Designing a nanobody against a DUF1257 protein

The target is a DUF1257 domain-containing protein from the Terrabacteria group, possibly just one domain of it.

Target sequence: MSVYMKLKYKTKFNDKEILKKAFKKANVHYLEKDNELICDIECYELHFIKSKTGEYEIQTRGYNDWKDDIKHFRDKVSEHYNQLAKEKVQKQICDNIKSQIKKNPSYKLEQEEVLEDNSILLTISI

Starting nanobody, 116 residues: QVQLQESGGGLVQPGGSLRLSCAASGDISTFKADGWYRQSPGKQRELVATISSKGRTAHVYSVKGRFTISRENAKNAWYLQMNSLKPEDTGVYYCHAYLGLGRHSWGQGTQVTVSS

Folding the sequences together gives this model.
């Protein structure tokens, strides 16, 4: 038996630009309207709405037997979101290090290399 | 712009049957979901039944077992078979389509009256 209800799913997504990039990586078309992101999975109309604590909440209206499809979709987007968030933090750390190197005339940045595991190697000469 | 037109409404005695049809101007194979809503005077429009593009159906509890939604891609239409009609089923019935990305389309409504 299906029960019609308003369904809400919490996420840990707090950065809109990372979330939009995660949608693109997941081949999810979306519309940004009224500070919400609207997308579909099959027949489900999903609204990503930022909560008071800053995380997005997925809201939809539907039946309780849709919950597994929505949770699967959230998990797929989370994989892309988490990878992009990690890359952003790595880039910020790397940029901060390069800024400190530039401020010290004794050091010279010789090379920046992205390794096979996606870590960054900075080579500095003294 | 997708246009929807209901047909099949009317007056029927309690226990009777009606079949509503919704004809669409657009290709319904591109719709995400189709449905039927109803509205009694002075009340909000409420969901009656939905059918997804993959054929998943859902009905509100008050009509389960009595109403059946169906879809016919070849005829570009979907239907509501209403059996064992009760006076409380009286209202204006609207067909509805969800087109994706927050886009919705509605019919103009057809009156269903269940009375002795």

Numbering runs sequentially along each chain rather than by an antibody scheme. The site includes the target's acidic D40, E42, E45 and D69, along with C43 and several tyrosines. All three binding loops, CDR1 to CDR3, reach it, as does the framework. Every structure and outcome here is predicted, not measured. Mutations are always in the binder, and each variant is compared with the working design, the best so far.

1. The first variant combines K54R in CDR2 with Y98W and L101M in CDR3. K54 forms a salt bridge with target E42, Y98 hydrogen-bonds to target D40, and L101 rests on target Y30. Computed binding goes down sharply. No reliable complex is predicted, so there are no new contacts to examine, and no single mutation can be blamed.

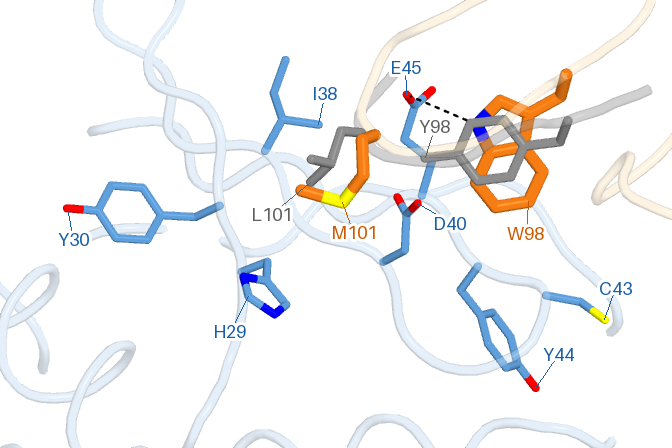
L101M and Y98W near target Y30, D40 and E45, with old side chains gray, new ones orange and target residues blue. The close-ups each come from a single predicted structure, whose polar contacts are dashed; the description keeps to bonds found in a majority of the models.

2. Next come A33W, A58E and H104K, one in each loop. A33 grazes target C43, A58 lies against target Y63, and H104 hydrogen-bonds to target E45. The result is a large fall in computed binding. The binder's placement becomes uncertain. One possible cause is repulsion between the added glutamate and the acidic site.

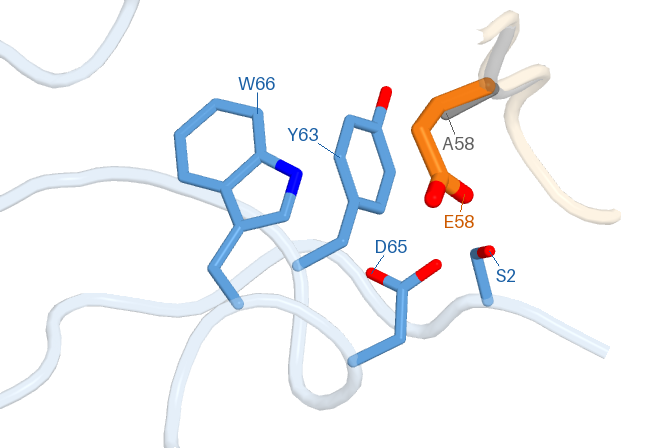
A58E near target Y63, D65 and W66, with the variant laid onto the earlier design's pose.

3. A33I and A58W enlarge the same two alanines, while R56H replaces a CDR2 arginine that hydrogen-bonds to target Y44 and pairs with target D69. Computed binding drops steeply. The model cannot settle on a pose. Histidine is shorter than arginine and mostly neutral, so it would probably give up the salt bridge.

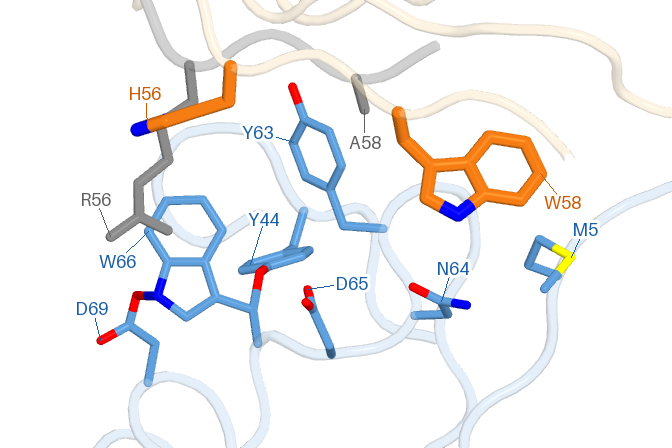
R56H and A58W near target Y44, Y63, W66 and D69.

4. K54R and Y98W return, now with A58D. The old residues touch target E42, D40 and Y63, respectively. Computed binding goes down, and no dependable pose emerges. Again an acid is placed near target acids, though either companion mutation could be responsible.

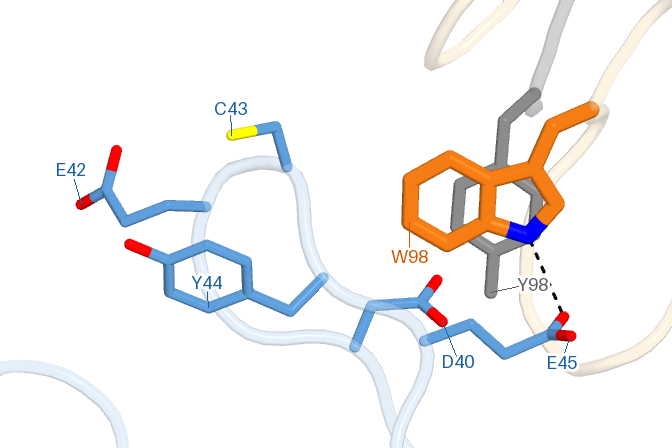
Y98W beside target D40, C43 and E45.

5. G100E, L101F and G102D rewrite the tip of CDR3. The glycines skim target D40, I38 and E45, while L101 meets target Y30 and makes a backbone hydrogen bond to target D40. Computed binding goes far down. With no trustworthy structure, we can only suspect charge repulsion or the loss of glycine's flexibility.

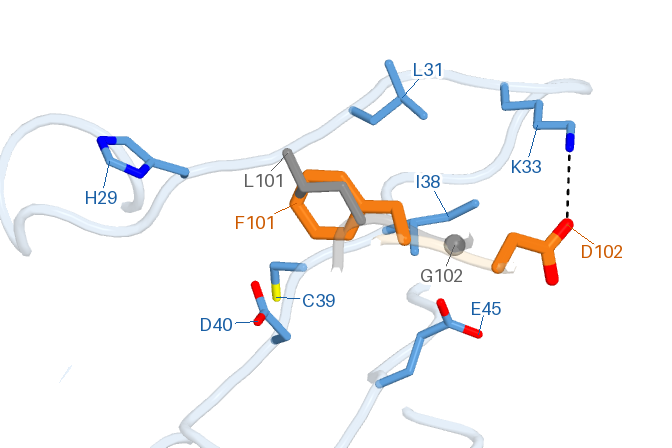
L101F and G102D near target L31, I38, D40 and E45.

6. Now consider R56K, A58K and Y98L. R56 engages target Y44 and D69, A58 touches target Y63, and Y98 contacts target D40 and E45. Computed binding goes up greatly, and this becomes the working design. The pose shifts: K56 pairs with both target E42 and D69, while K58 pairs with D69 and lies against target Y44 and W66. L98 makes only glancing contact. Framework Y37 and E46 gain target Y4, as contacts with target M1 and Y63 fall away. Better charge matching is a plausible explanation, but no mutation is tested alone.

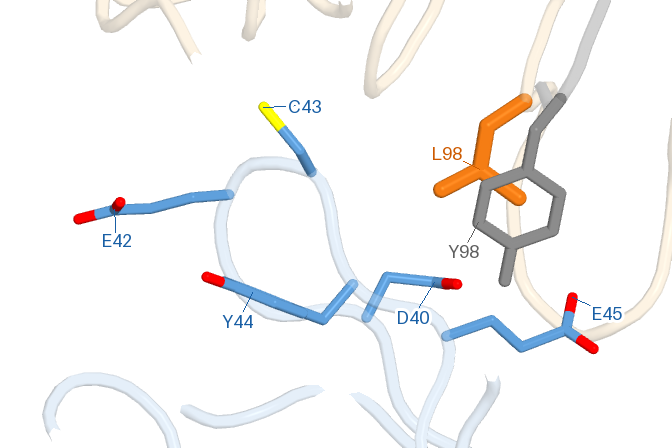
Y98L beside target D40, E42, C43, Y44 and E45.

7. K32Y, K58F and L98F introduce three aromatic rings. K32, in CDR1, packs against target D40, K58 pairs with target D69, and L98 brushes the target stretch from D40 to E45. A large loss in computed binding follows. No convincing complex forms, perhaps because two positive charges disappear from an acidic interface.

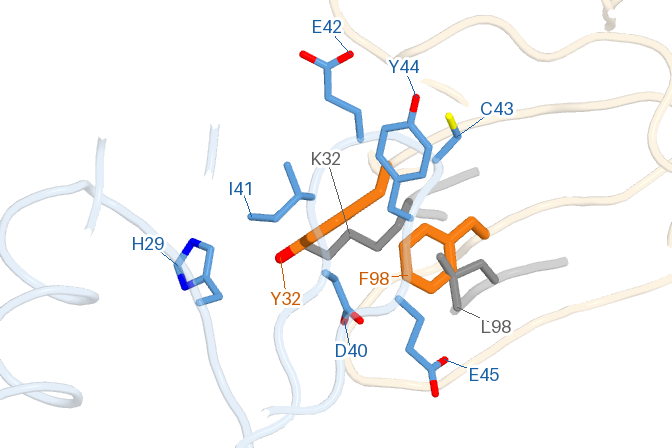
L98F and K32Y near target H29, D40, E42 and E45.

8. L101W is a single mutation. The leucine now packs against target Y30 and L31, and its backbone bonds to target D40. Computed binding goes down sharply. Yet tryptophan keeps these contacts and adds target H29, and the backbone of binder G102 gains a bond to D40. The contacts do not explain the loss, although the large ring may fit awkwardly.

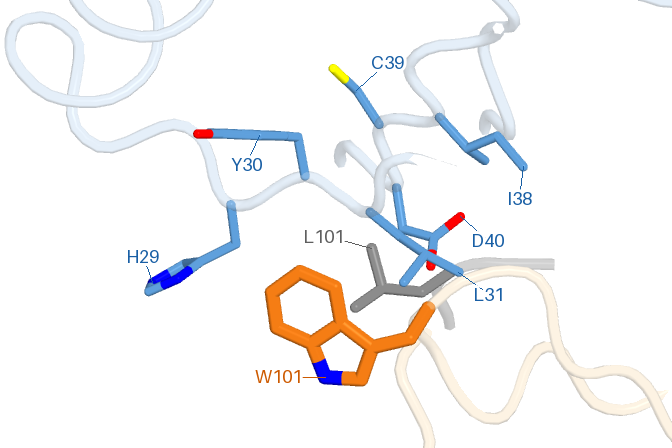
L101W against target H29, Y30, L31 and D40.

9. This variant carries D34M, K56R and H104N. D34 has no lasting target contact, K56 bridges target E42 and D69, and H104 bonds to target E45. Computed binding falls a long way. The pose is unresolved. Arginine keeps the charge and occupied position 56 at the start, so the cause may lie in its shape within the shifted interface, or in the other mutations.

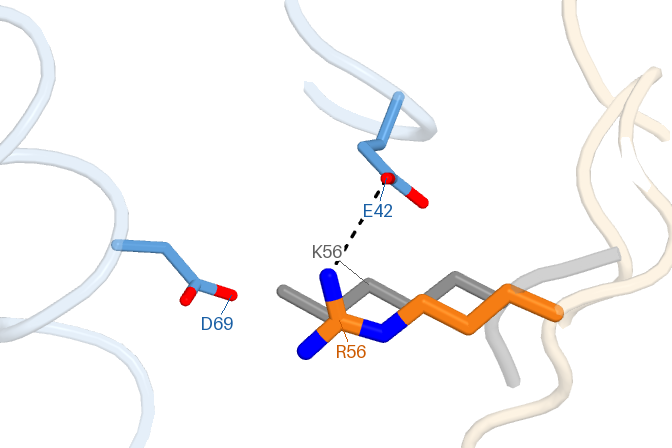
K56R beside target E42 and D69.

10. A33V, K56H and L98A alter residues that pack on target C43, pair with target E42 and D69, and brush target D40, respectively. Computed binding goes down heavily, leaving no credible pose. Histidine would probably weaken both salt bridges, although its effect is not isolated.

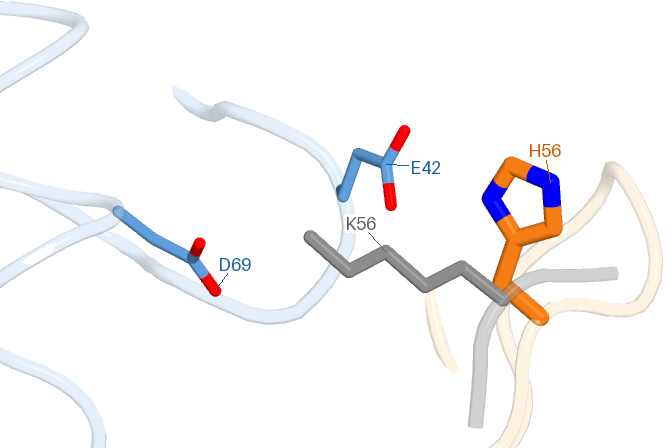
K56H beside target E42 and D69.

11. T50V swaps a hydroxyl for a methyl group on a CDR2 residue that packs against target C43. Computed binding goes up, and the working design takes on V50. Valine keeps that contact, while binder L98 gains packing on target E45 and binder A33 loosens from C43. Cysteine is fairly nonpolar, so a hydrophobic neighbour of similar size probably suits it better.

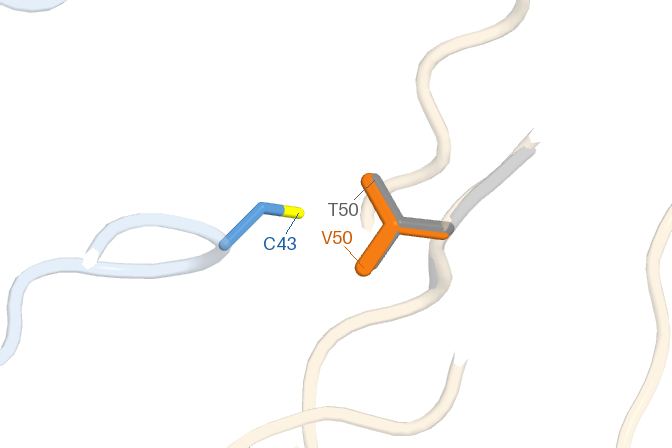
T50V against target C43.

12. The mutations here are K58R, G100L and R103T. K58 lies on target W66 and pairs with target D69, G100 grazes target D40, and R103 has no persistent partner. Down goes computed binding, by a wide margin. The prediction offers no firm pose. Crowding at 58 or 100 is possible, as is a cost from losing the charge at 103.

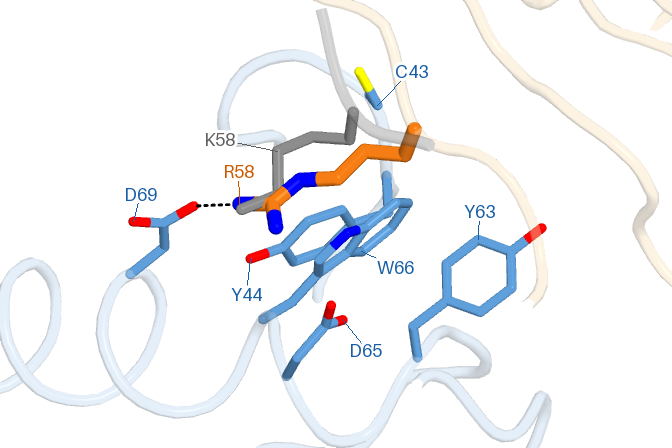
K58R near target Y44, W66 and D69.

13. L101I moves the branch point of the side chain that rests on target Y30 and L31. Computed binding goes down. Isoleucine also reaches target H29, I38 and D40, and binder K58 gains target C43, but binder K32 loses its packing on D40. As with tryptophan, touching more residues does not help, suggesting that shape matters here.

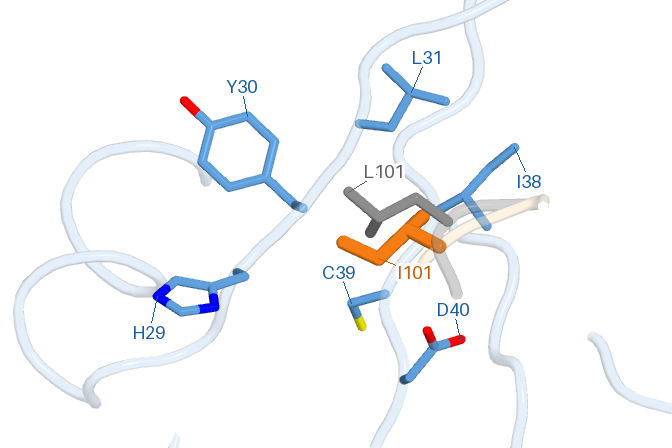
L101I among target H29, Y30, L31, I38 and D40.

14. L98G, L101H and R103S all lie in CDR3. L98 packs on target D40 and E45, L101 on target Y30 and L31, and R103 has no regular contact. Computed binding is essentially unchanged, so the working design stays. G98 loses touch with the target, while H101 keeps L31 and the backbone bond to D40. The side chain at 98 seems dispensable in this combination, though effects could be cancelling.

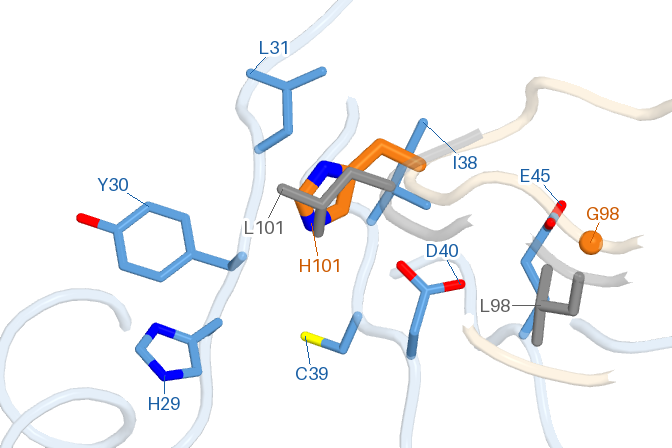
L101H and L98G near target Y30, L31, D40 and E45.

15. Take K32R, A33Y and G102H together. K32 packs on target D40, A33 skims target E42 and C43, and G102 skims target I38 and E45. Computed binding goes up, and all three join the working design. R32 forms a salt bridge with D40. Y33 packs on target C43 and Y44 and hydrogen-bonds to the backbone of target E45. H102 covers I38 and makes backbone and side-chain bonds with E45. These gains plausibly outweigh binder L101's lost bond to D40, but the credit cannot be divided.

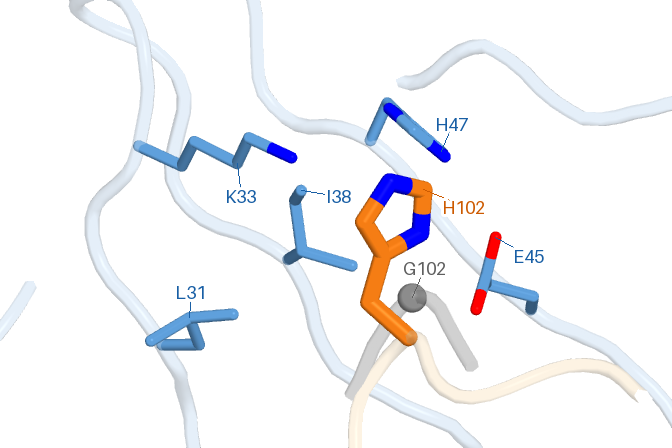
G102H near target I38, E45 and H47.

16. Y33L, V50T and K56R change two residues packed on target C43 and the lysine bridging target E42 and D69. Computed binding goes down steeply, with no reliable pose. Leucine cannot supply tyrosine's side-chain hydrogen bond, and threonine undoes an earlier gain, so several losses may add up.

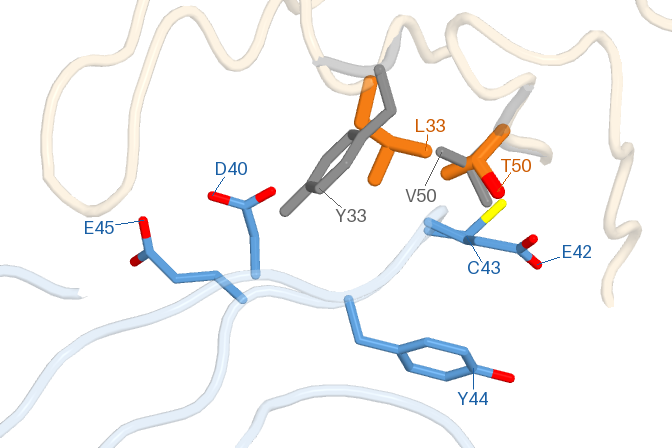
Y33L and V50T near target C43, Y44 and E45, with the variant laid onto the earlier design's pose.

The best design is variant 15, which carries K32R, A33Y, T50V, R56K, A58K, Y98L and G102H. Its interface is confidently modelled, and its computed binding is far above that of the start.

Final sequence: QVQLQESGGGLVQPGGSLRLSCAASGDISTFRYDGWYRQSPGKQRELVAVISSKGKTKHVYSVKGRFTISRENAKNAWYLQMNSLKPEDTGVYYCHALLGLHRHSWGQGTQVTVSS

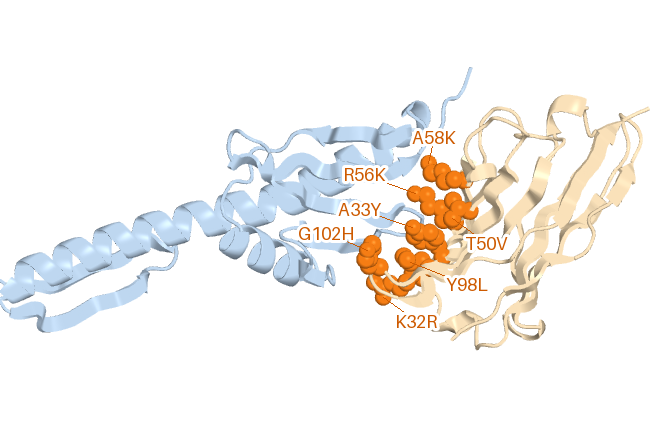
The whole final complex, with the target pale blue, the binder pale orange and side chains that differ from the start as orange spheres.

The predictions favor positive side chains facing the target's acids: binder R32 at D40, K56 between E42 and D69, and K58 at D69. They favor hydrogen-bonding partners for target E45, supplied by binder Y33, H102 and H104. Target C43 suits nonpolar packing, and valine at binder position 50 is the only gain shown by a single mutation. Binder L101 covers target H29, Y30 and L31, while framework Y37, E46, L47 and V60 extend the interface over target Y4, Y63 and W66.

The clearest substitutions to avoid are tryptophan and isoleucine at binder position 101, each of which lowers computed binding alone. The predictions also disfavor variants that add acids at 58, 100 or 102, or replace the lysines at 56 and 58, even with arginine. Those warnings are less certain, because the mutations always arrive with others.